# Fitting a nanobody to a Pseudomonas NTF2-family protein

The site on this Pseudomonas nuclear transport factor 2 family protein posed a mixed chemical problem. Hydrophobic side chains lay beside charged ones and stretches of exposed backbone, so a binder had to cover nonpolar surface while satisfying the polar groups around it. Nothing here was measured in an experiment: all structures and binding effects were computed predictions.

Target sequence: ESSKHLVSDFLKAFSSGNLEAISAFFHEDFSWWVAGSLEGLSGTYDRRQMCELLSGITAVYKQGALPVTPISMIAESDRVAVEVQCYAELVNGRIYKNQLHMAIELSDGKIKRIREYMDTVHAYDTFLAP

Starting nanobody: QVQLQESGGGLVQAGGSLRLSCAASGSIAGVLGVTWYRQAPGKQREWVATMLGNGVIAYASSVEGRFTLSRDNAKNTVYLQMNSLKPEDTAVYYCNLFRGSDEYWGQGTQVTVSS

Predicted starting complex, target first:
């Protein structure tokens, strides 16, 4: 229950696009894995790398953020699985509208690990394809 | 694996122009994006502009209309054309890129705009 509240608060911070607010949730040993074989996007980002990525990429959304809406959340101990929807328009008019699954591990009241799954074809079409 | 080298900085009078280059030592095909930052002495690093791999470009409001990003895929180089330069543009300019979770930074190039 408290794990679900922590994750919900994190998703609100993420949706704000405020990098300081977002990174306040990250454990010192934080990592974020992006699924797939997307050479330009997929892989594991540590705390510093994710903050740098977010600094650059939020600027390409018209509203400066990628809002996410939780659809379903289950928790067991320090593990949370959440399904989210996201929607943002990029400055060139492209729409990123995806459904994600995030497997989240918590530690010491912080987010320690995220494993993110999504429609990789849509992610490619939105961010990588010419 | 990829090394980035910025160049093109220098001393210029207010109102002048400079063209910065960010050259990669290897292929940058498939990168998520290339970002320019700048940092003046005693100040926090400031985001300047980003070009995604798909060609989407965003600029900081302080430089929009004056700075233009472009790239030459054959040379694995991204350019920042800086026009109508102001003293407040004085900073070390850095380029940064991600290829998946691999992150690369250049050493920076100094831009000094005199009044």
């Amino acid at each position: 229950e408290s794990s679900k509240h922590l994750v919900s608060d994190f998703l609100k911070a993420f949706s704000s696009g405020n990098l300081e607010a977002i990174s306040a949730f990250f454990h010192e040993d934080f990592s974020w894995w992006v699924a797939g074989s997307l050479e330009g996007l997929s892989g594991t980002y540590d705390r510093r790398q994710m903050c740098e990525l977010l600094s650059g990429i939020t600027a390409v959304y018209k509203q400066g953020a990628l809002p996410v809406t939780p659809i379903s959340m289950i928790a067991e101990s320090d593990r949370v699985a959440v399904e989210v929807q996201c929607y943002a328009e990029l400055v060139n008019g492209r729409i990123y509208k995806n459904q994600l699954h995030m497997a989240i591990e918590l530690s010491d009241g912080k987010i320690k690990r995220i494993r993110e799954y999504m429609d990789t074809v849509h992610a490619y079409d939105t961010f990588l394809a010419p | 694996q990829v090394q980035l080298q910025e160049s093109g900085g220098g001393l210029v009078q207010a109102g002048g122009s400079l063209r910065l280059s960010c050259a990669a030592s290897g292929s940058i095909a498939g990168v998520l994006g290339v970002t320019w930052y700048r940092q003046a002495p005693g100040k926090q690093r400031e985001w300047v502009a980003t070009m995604l791999g798909n060609g989407v470009i965003a600029y900081a409001s302080s430089v929009e209309g004056r700075f233009t990003l472009s790239r030459d895929n054959a040379k694995n180089t991204v350019y920042l054309q800086m026009n109508s330069l102001k003293p407040e543009d004085t900073a070390v300019y850095y380029c940064n890129l991600f290829r998946g979770s691999d992150e690369y930074w250049g050493q920076g190039t100094q831009v000094t705009v005199s009044s």

Residues are numbered sequentially along each chain, without an antibody numbering scheme. Every swap was made in the binder, and each variant was compared with the baseline, meaning the best design up to that point.

At the start, the binder's CDR3 lay along the target's loop and strand from E39 to Y45, and its CDR2 reached target V60 and the segment from T126 to L128. Between them, framework residues and binder F98 met the helical face bearing target E52, L53 and S55.

## Loop contacts around the helical face

Under L52Y and S101D together, predicted binding was severely impaired. In the baseline, binder L52 in CDR2 rested against target V60, while S101 in CDR3 lay along target G43 to Y45 and hydrogen-bonded to the T44 backbone and to Q49. The variant could not be placed reliably. A larger ring at 52 or a charge facing backbone at 101 could each have been responsible.

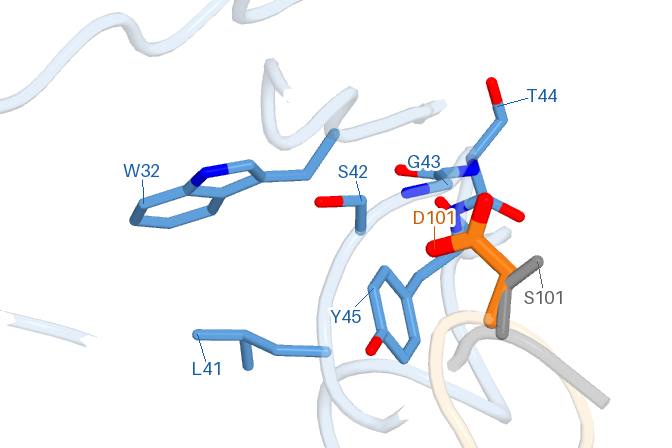
S101D, laid onto the earlier pose near target G43, T44 and Y45, with the old side chain gray, the new one orange and target residues blue. Only one of the repeated predictions is pictured each time, with dashes for its possible hydrogen bonds; the text counts only contacts that most of the models share.

The pair T50S and N54F, both in CDR2, appeared in the calculations to compromise binding badly. Binder T50 had only grazed target G56 and V60, whereas N54 had hydrogen-bonded to the backbone of target T126 and leaned on F127 and L128. No dependable pose emerged. Phenylalanine cannot make that side-chain hydrogen bond, although the pairing left its share of the loss unknown.

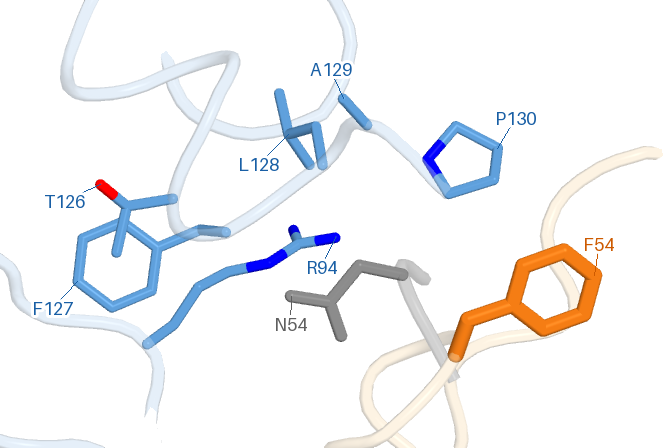
N54F, laid onto the earlier pose beside target R94, T126, F127 and L128.

G30L and G100V were assessed together, and the predicted verdict was a large loss. Both binder glycines had made backbone-to-backbone hydrogen bonds, G30 in CDR1 with target G40, and G100 in CDR3 with E39 and G40. The G100 backbone had also bonded to target Y45. Such close approaches may leave little room for side chains, but the variant gave no trustworthy pose in which to check.

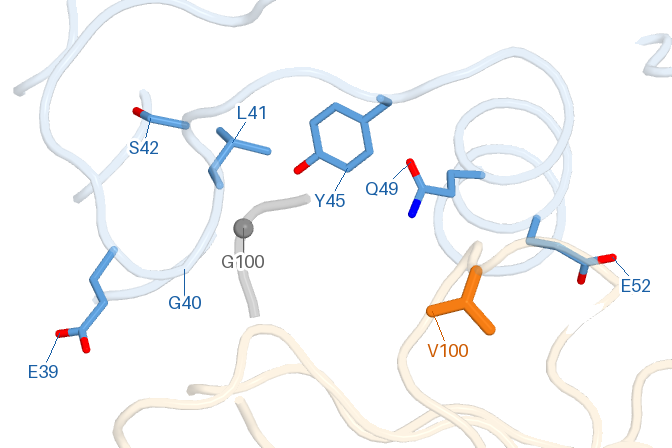
G100V, laid onto the earlier pose near target E39, G40, L41 and Y45.

In the N54W variant, the predicted association was far weaker than in the baseline. This swap alone left the binder without a settled position. Although target F127 and L128 offered hydrophobic neighbours, the indole was probably too large for a spot where asparagine had reached the T126 backbone.

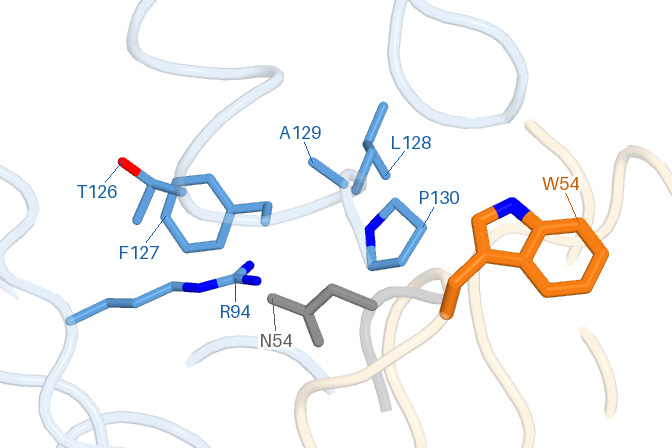
N54W beside target T126, F127, L128 and P130.

Variant G30W was predicted to lower affinity. The CDR1 backbone bond to target G40 disappeared, and the tryptophan found no lasting partner. Binder L32 picked up G40, and N54 bonded to the backbones of target F127 and A129, but binder F98 came away from Y45, Q49 and E52. The added bulk seemed to disturb the interface without covering any target surface itself.

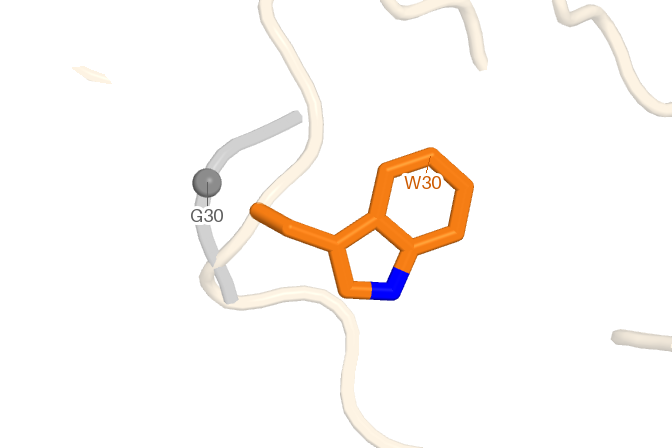
G30W, with the old binder laid onto the new pose and no target residue close enough to draw.

Predicted binding under T50L was heavily impaired, and no credible pose remained. The binder's threonine had made only glancing contact with target G56 and V60, yet that evidently did not mean there was room to fill. Leucine may have crowded the target helix or disturbed the base of CDR2.

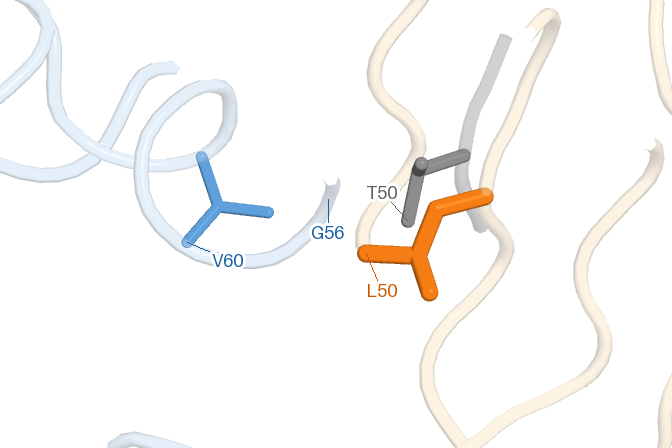
T50L facing target G56 and V60.

## The charged patch and the flanking loops

G53L with E103H appeared neutral for computed binding and was not kept. In CDR2, binder G53 had brushed target F127 and L128, and the leucine found no consistent contact. In CDR3, binder E103 had formed a salt bridge with target R48 while sitting close to the like charge of E52. Histidine instead hydrogen-bonded to E52 and touched target L53.

Elsewhere, binder R45 lost its salt bridge to target E52 and F98 left Y45, while N54 gained bonds to the target backbone at F127 and A129. These changes may have cancelled, and neither swap could be judged separately.

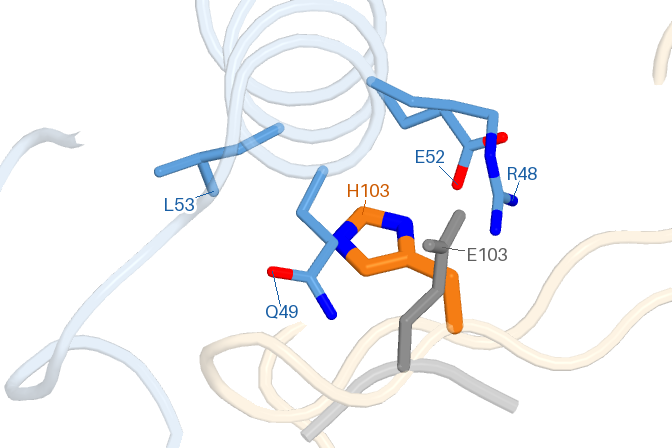
E103H among target R48, Q49, E52 and L53.

For G100D, the predicted verdict was a loss. The pose shifted, the glycine's backbone bonds to target E39, G40 and Y45 vanished, and the aspartate only skimmed Q49. Binder R45 also lost its salt bridge, and F98 left target Y45 and Q49. Taken with the earlier valine variant, this suggested that a side chain here obstructed CDR3's close approach, with repulsion from target E39 a possible extra cost for aspartate.

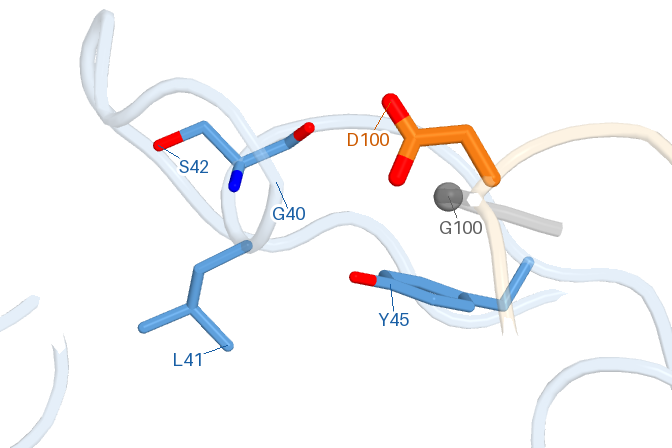
G100D near target G40, L41, S42 and Y45, with the old binder laid onto the new pose.

In the N54V variant, the modelled association was weaker than in the baseline. Valine touched target P130 in place of the asparagine's contacts with T126 to L128. Neighbouring CDR2 residues gained contacts with target L90 and N92, but binder Y37 lost its hydrogen bond to S55 and R45 its salt bridge to E52. Since even a modest nonpolar side chain fared poorly, polarity probably mattered at 54 as well as size.

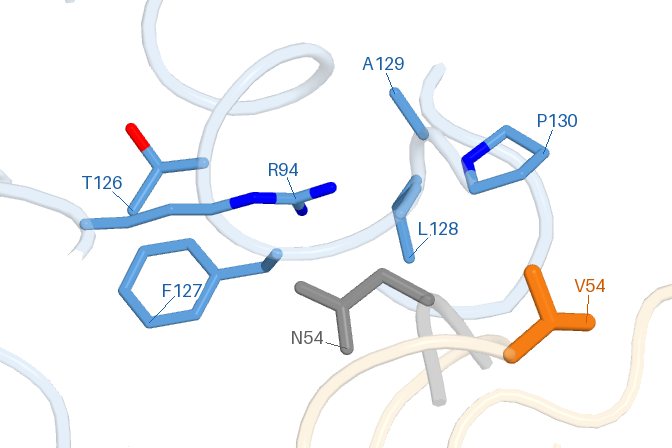
N54V beside target T126, F127, L128 and P130.

Variant E103W came out as affinity-lowering in the predictions. Tryptophan spread over target Q49, E52 and L53 but gave up the salt bridge to R48. Binder R45 again lost E52, and F98 lost Y45 and Q49. The histidine variant had held level with a hydrogen bond to E52, so this position seemed to need a polar partner more than added surface.

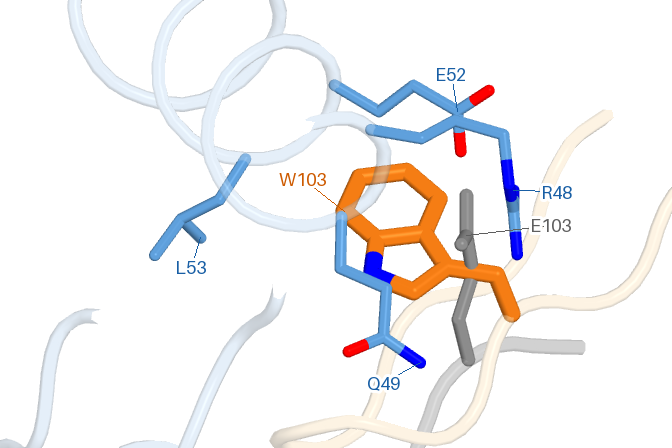
E103W among target R48, Q49, E52 and L53.

Under L52M, predicted binding was impaired. Methionine kept the leucine's contact with target V60, while CDR2 gained contacts with V91 and N92. However, binder N54 let go of target L128, and A58 of V60. The contacts gave no clear cause, though branched leucine may have held the loop more firmly than flexible methionine.

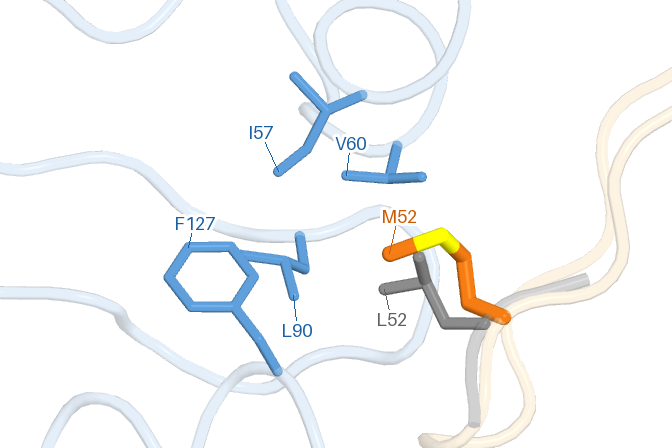
L52M near target I57, V60, L90 and F127.

R99Y appeared to compromise computed binding. Binder R99 in CDR3 had formed a salt bridge with target E39, and tyrosine replaced it with a hydrogen bond and side-chain packing. Next door, binder G100 lost its backbone bond to E39, and F98 lost Y45 and Q49. The cost may therefore have come from reseating CDR3 as much as from removing the charge.

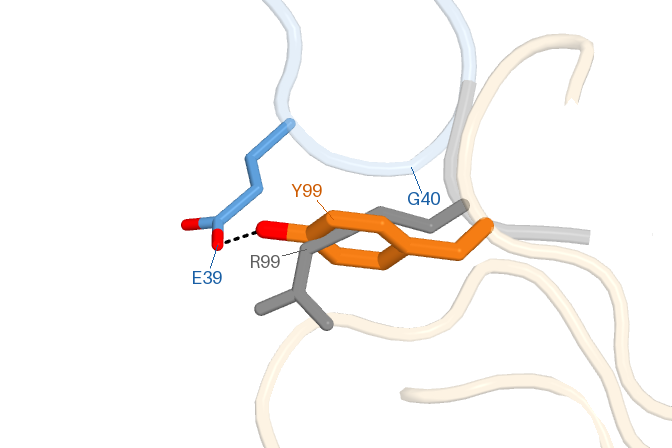
R99Y beside target E39 and G40.

## CDR2, CDR1 and the hydrophobic surface

For N54S, the predicted verdict was a gain, and this variant became the baseline. Asparagine's hydrogen bond to target T126 gave way to a backbone-to-backbone bond with F127, against which the serine also rested. Binder W47 and T50 both settled onto target G56. Set against phenylalanine, tryptophan and valine, the result suggested that a small polar residue let the CDR2 backbone come close to the target's own.

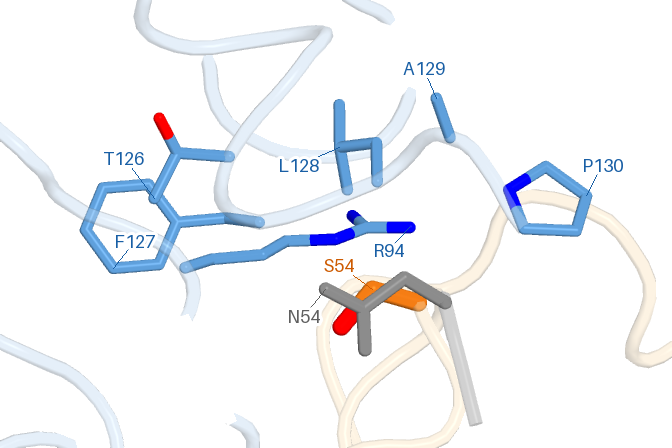
N54S beside target R94, T126, F127 and L128.

In the I57L variant, the predicted association was about as strong as in the baseline, so the swap was dropped. Both isomers at this CDR2 position made only marginal contact with target V91. Binder T50 gained a hydrogen bond to the G56 backbone and L52 reached target I57 and F127, while W47 left G56. These adjustments brought no clear net benefit.

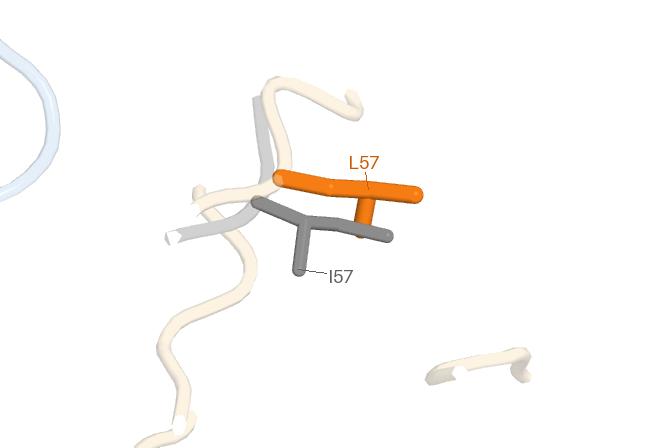
I57L in the binder, with no target residue close enough to draw.

The variant combining V31I and S101A was predicted to enhance affinity, and both swaps were carried forward. In CDR1, isoleucine lightly touched target G40 as well as the L128 that valine had grazed. In CDR3, alanine gave up serine's contact with target G43 and its hydrogen bond to the T44 backbone, but stayed against T44 and Y45 and kept the backbone bond to Q49.

Binder T50 also bonded to the target's G56 backbone and L52 reached target I57, as W47 left G56. The serine hydroxyl was apparently dispensable, though neither swap could take the credit alone.

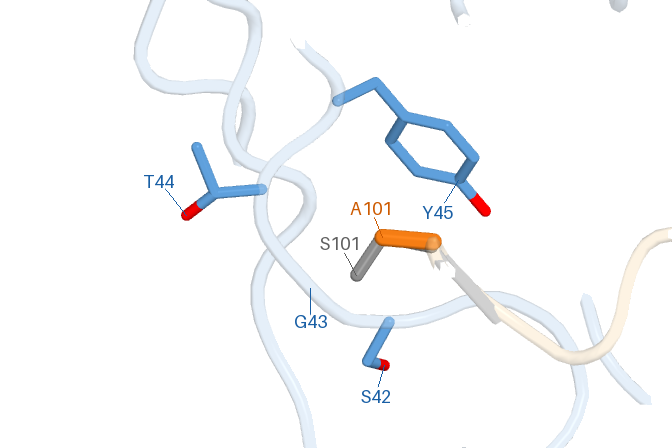
S101A alongside target S42, G43, T44 and Y45.

Predicted binding under A58S was preserved, and the baseline kept its alanine. Serine at this CDR2 position maintained the contacts with target A59 and V60, touched V91 and hydrogen-bonded to the A59 backbone. Binder S54 also bonded to the T126 backbone. The new bond at 58 perhaps only repaid the cost of taking a hydroxyl out of water.

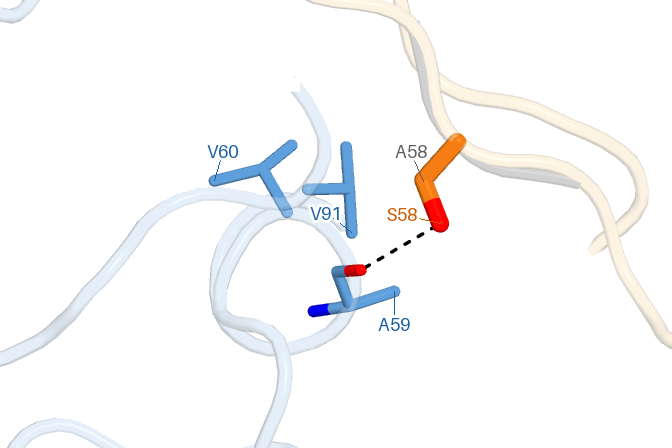
A58S beside target A59, V60 and V91.

G33L appeared to boost computed binding and joined the baseline. This CDR1 glycine had made no persistent contact, whereas leucine lay against target L53 and I57, plausibly filling a gap over the hydrophobic helical face. Binder L32 reached target L128, and G53 and S54 bonded to the backbones of F127 and T126, respectively. The gain came despite binder R99 and G100 both losing target E39, so that salt bridge was not essential in this setting.

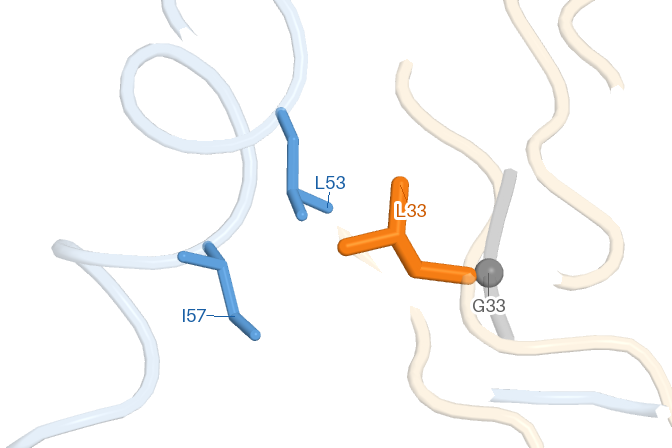
G33L facing target L53 and I57.

L52R and F98L were assessed together, and the predicted verdict was a large loss. Binder L52 in CDR2 had by then nestled among target I57, V60 and F127, while F98 in CDR3 covered Y45, Q49, E52 and L53. The variant had no reliable pose. Putting a charge into a hydrophobic cluster and removing a broad aromatic contact were both plausible causes, and they could not be separated.

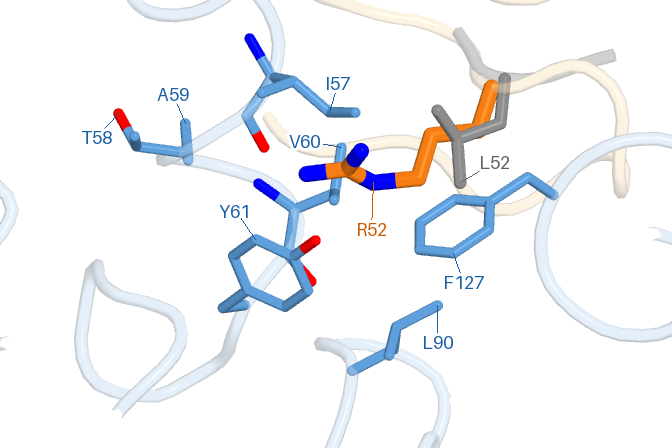
L52R, laid onto the earlier pose near target I57, V60, L90 and F127.

## The assembled interface

The best design overall carried V31I, G33L, N54S and S101A. Its predicted binding was far better than that of the starting nanobody, and its interface was modelled with confidence.

Final nanobody: QVQLQESGGGLVQAGGSLRLSCAASGSIAGILLVTWYRQAPGKQREWVATMLGSGVIAYASSVEGRFTLSRDNAKNTVYLQMNSLKPEDTAVYYCNLFRGADEYWGQGTQVTVSS

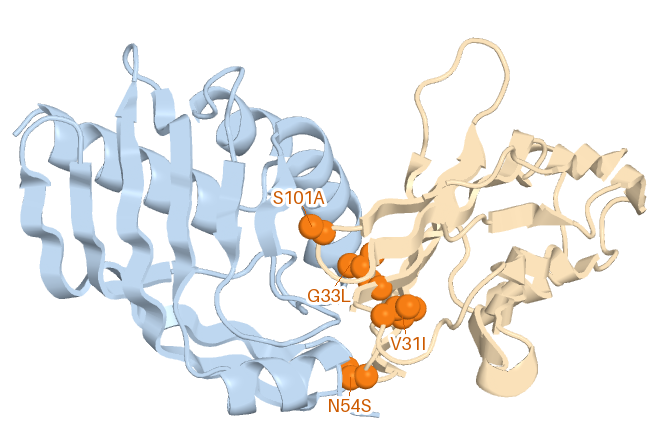
The whole final complex, with the target pale blue, the binder pale orange and side chains that differ from the start as orange spheres.

The predictions favored a hydrophobic centre, with binder L32, L33 and L52 covering target L53, I57, V60, F127 and L128, and F98 spanning target Y45 to the helix. Added bulk paid off at binder position 33, where it met nonpolar side chains directly.

At the edges, they favored small residues that let backbones meet. Serine suited binder position 54, where it bonded to target R94 and the T126 and F127 backbones. Glycine suited position 100, against target G40 and Y45, with alanine accommodated at 101. Polar contacts completed the interface: binder Y37 with target S55 and G56, T50 with the G56 backbone, R45 with E52, and E103 with R48.

The swaps to avoid, on these predictions, were tryptophan at binder positions 30 and 103, leucine at 50, nonpolar residues at 54, aspartate at 100 and tyrosine at 99. Leucine 52 was best left alone, since every variant replacing it fared worse, although only methionine was tested by itself.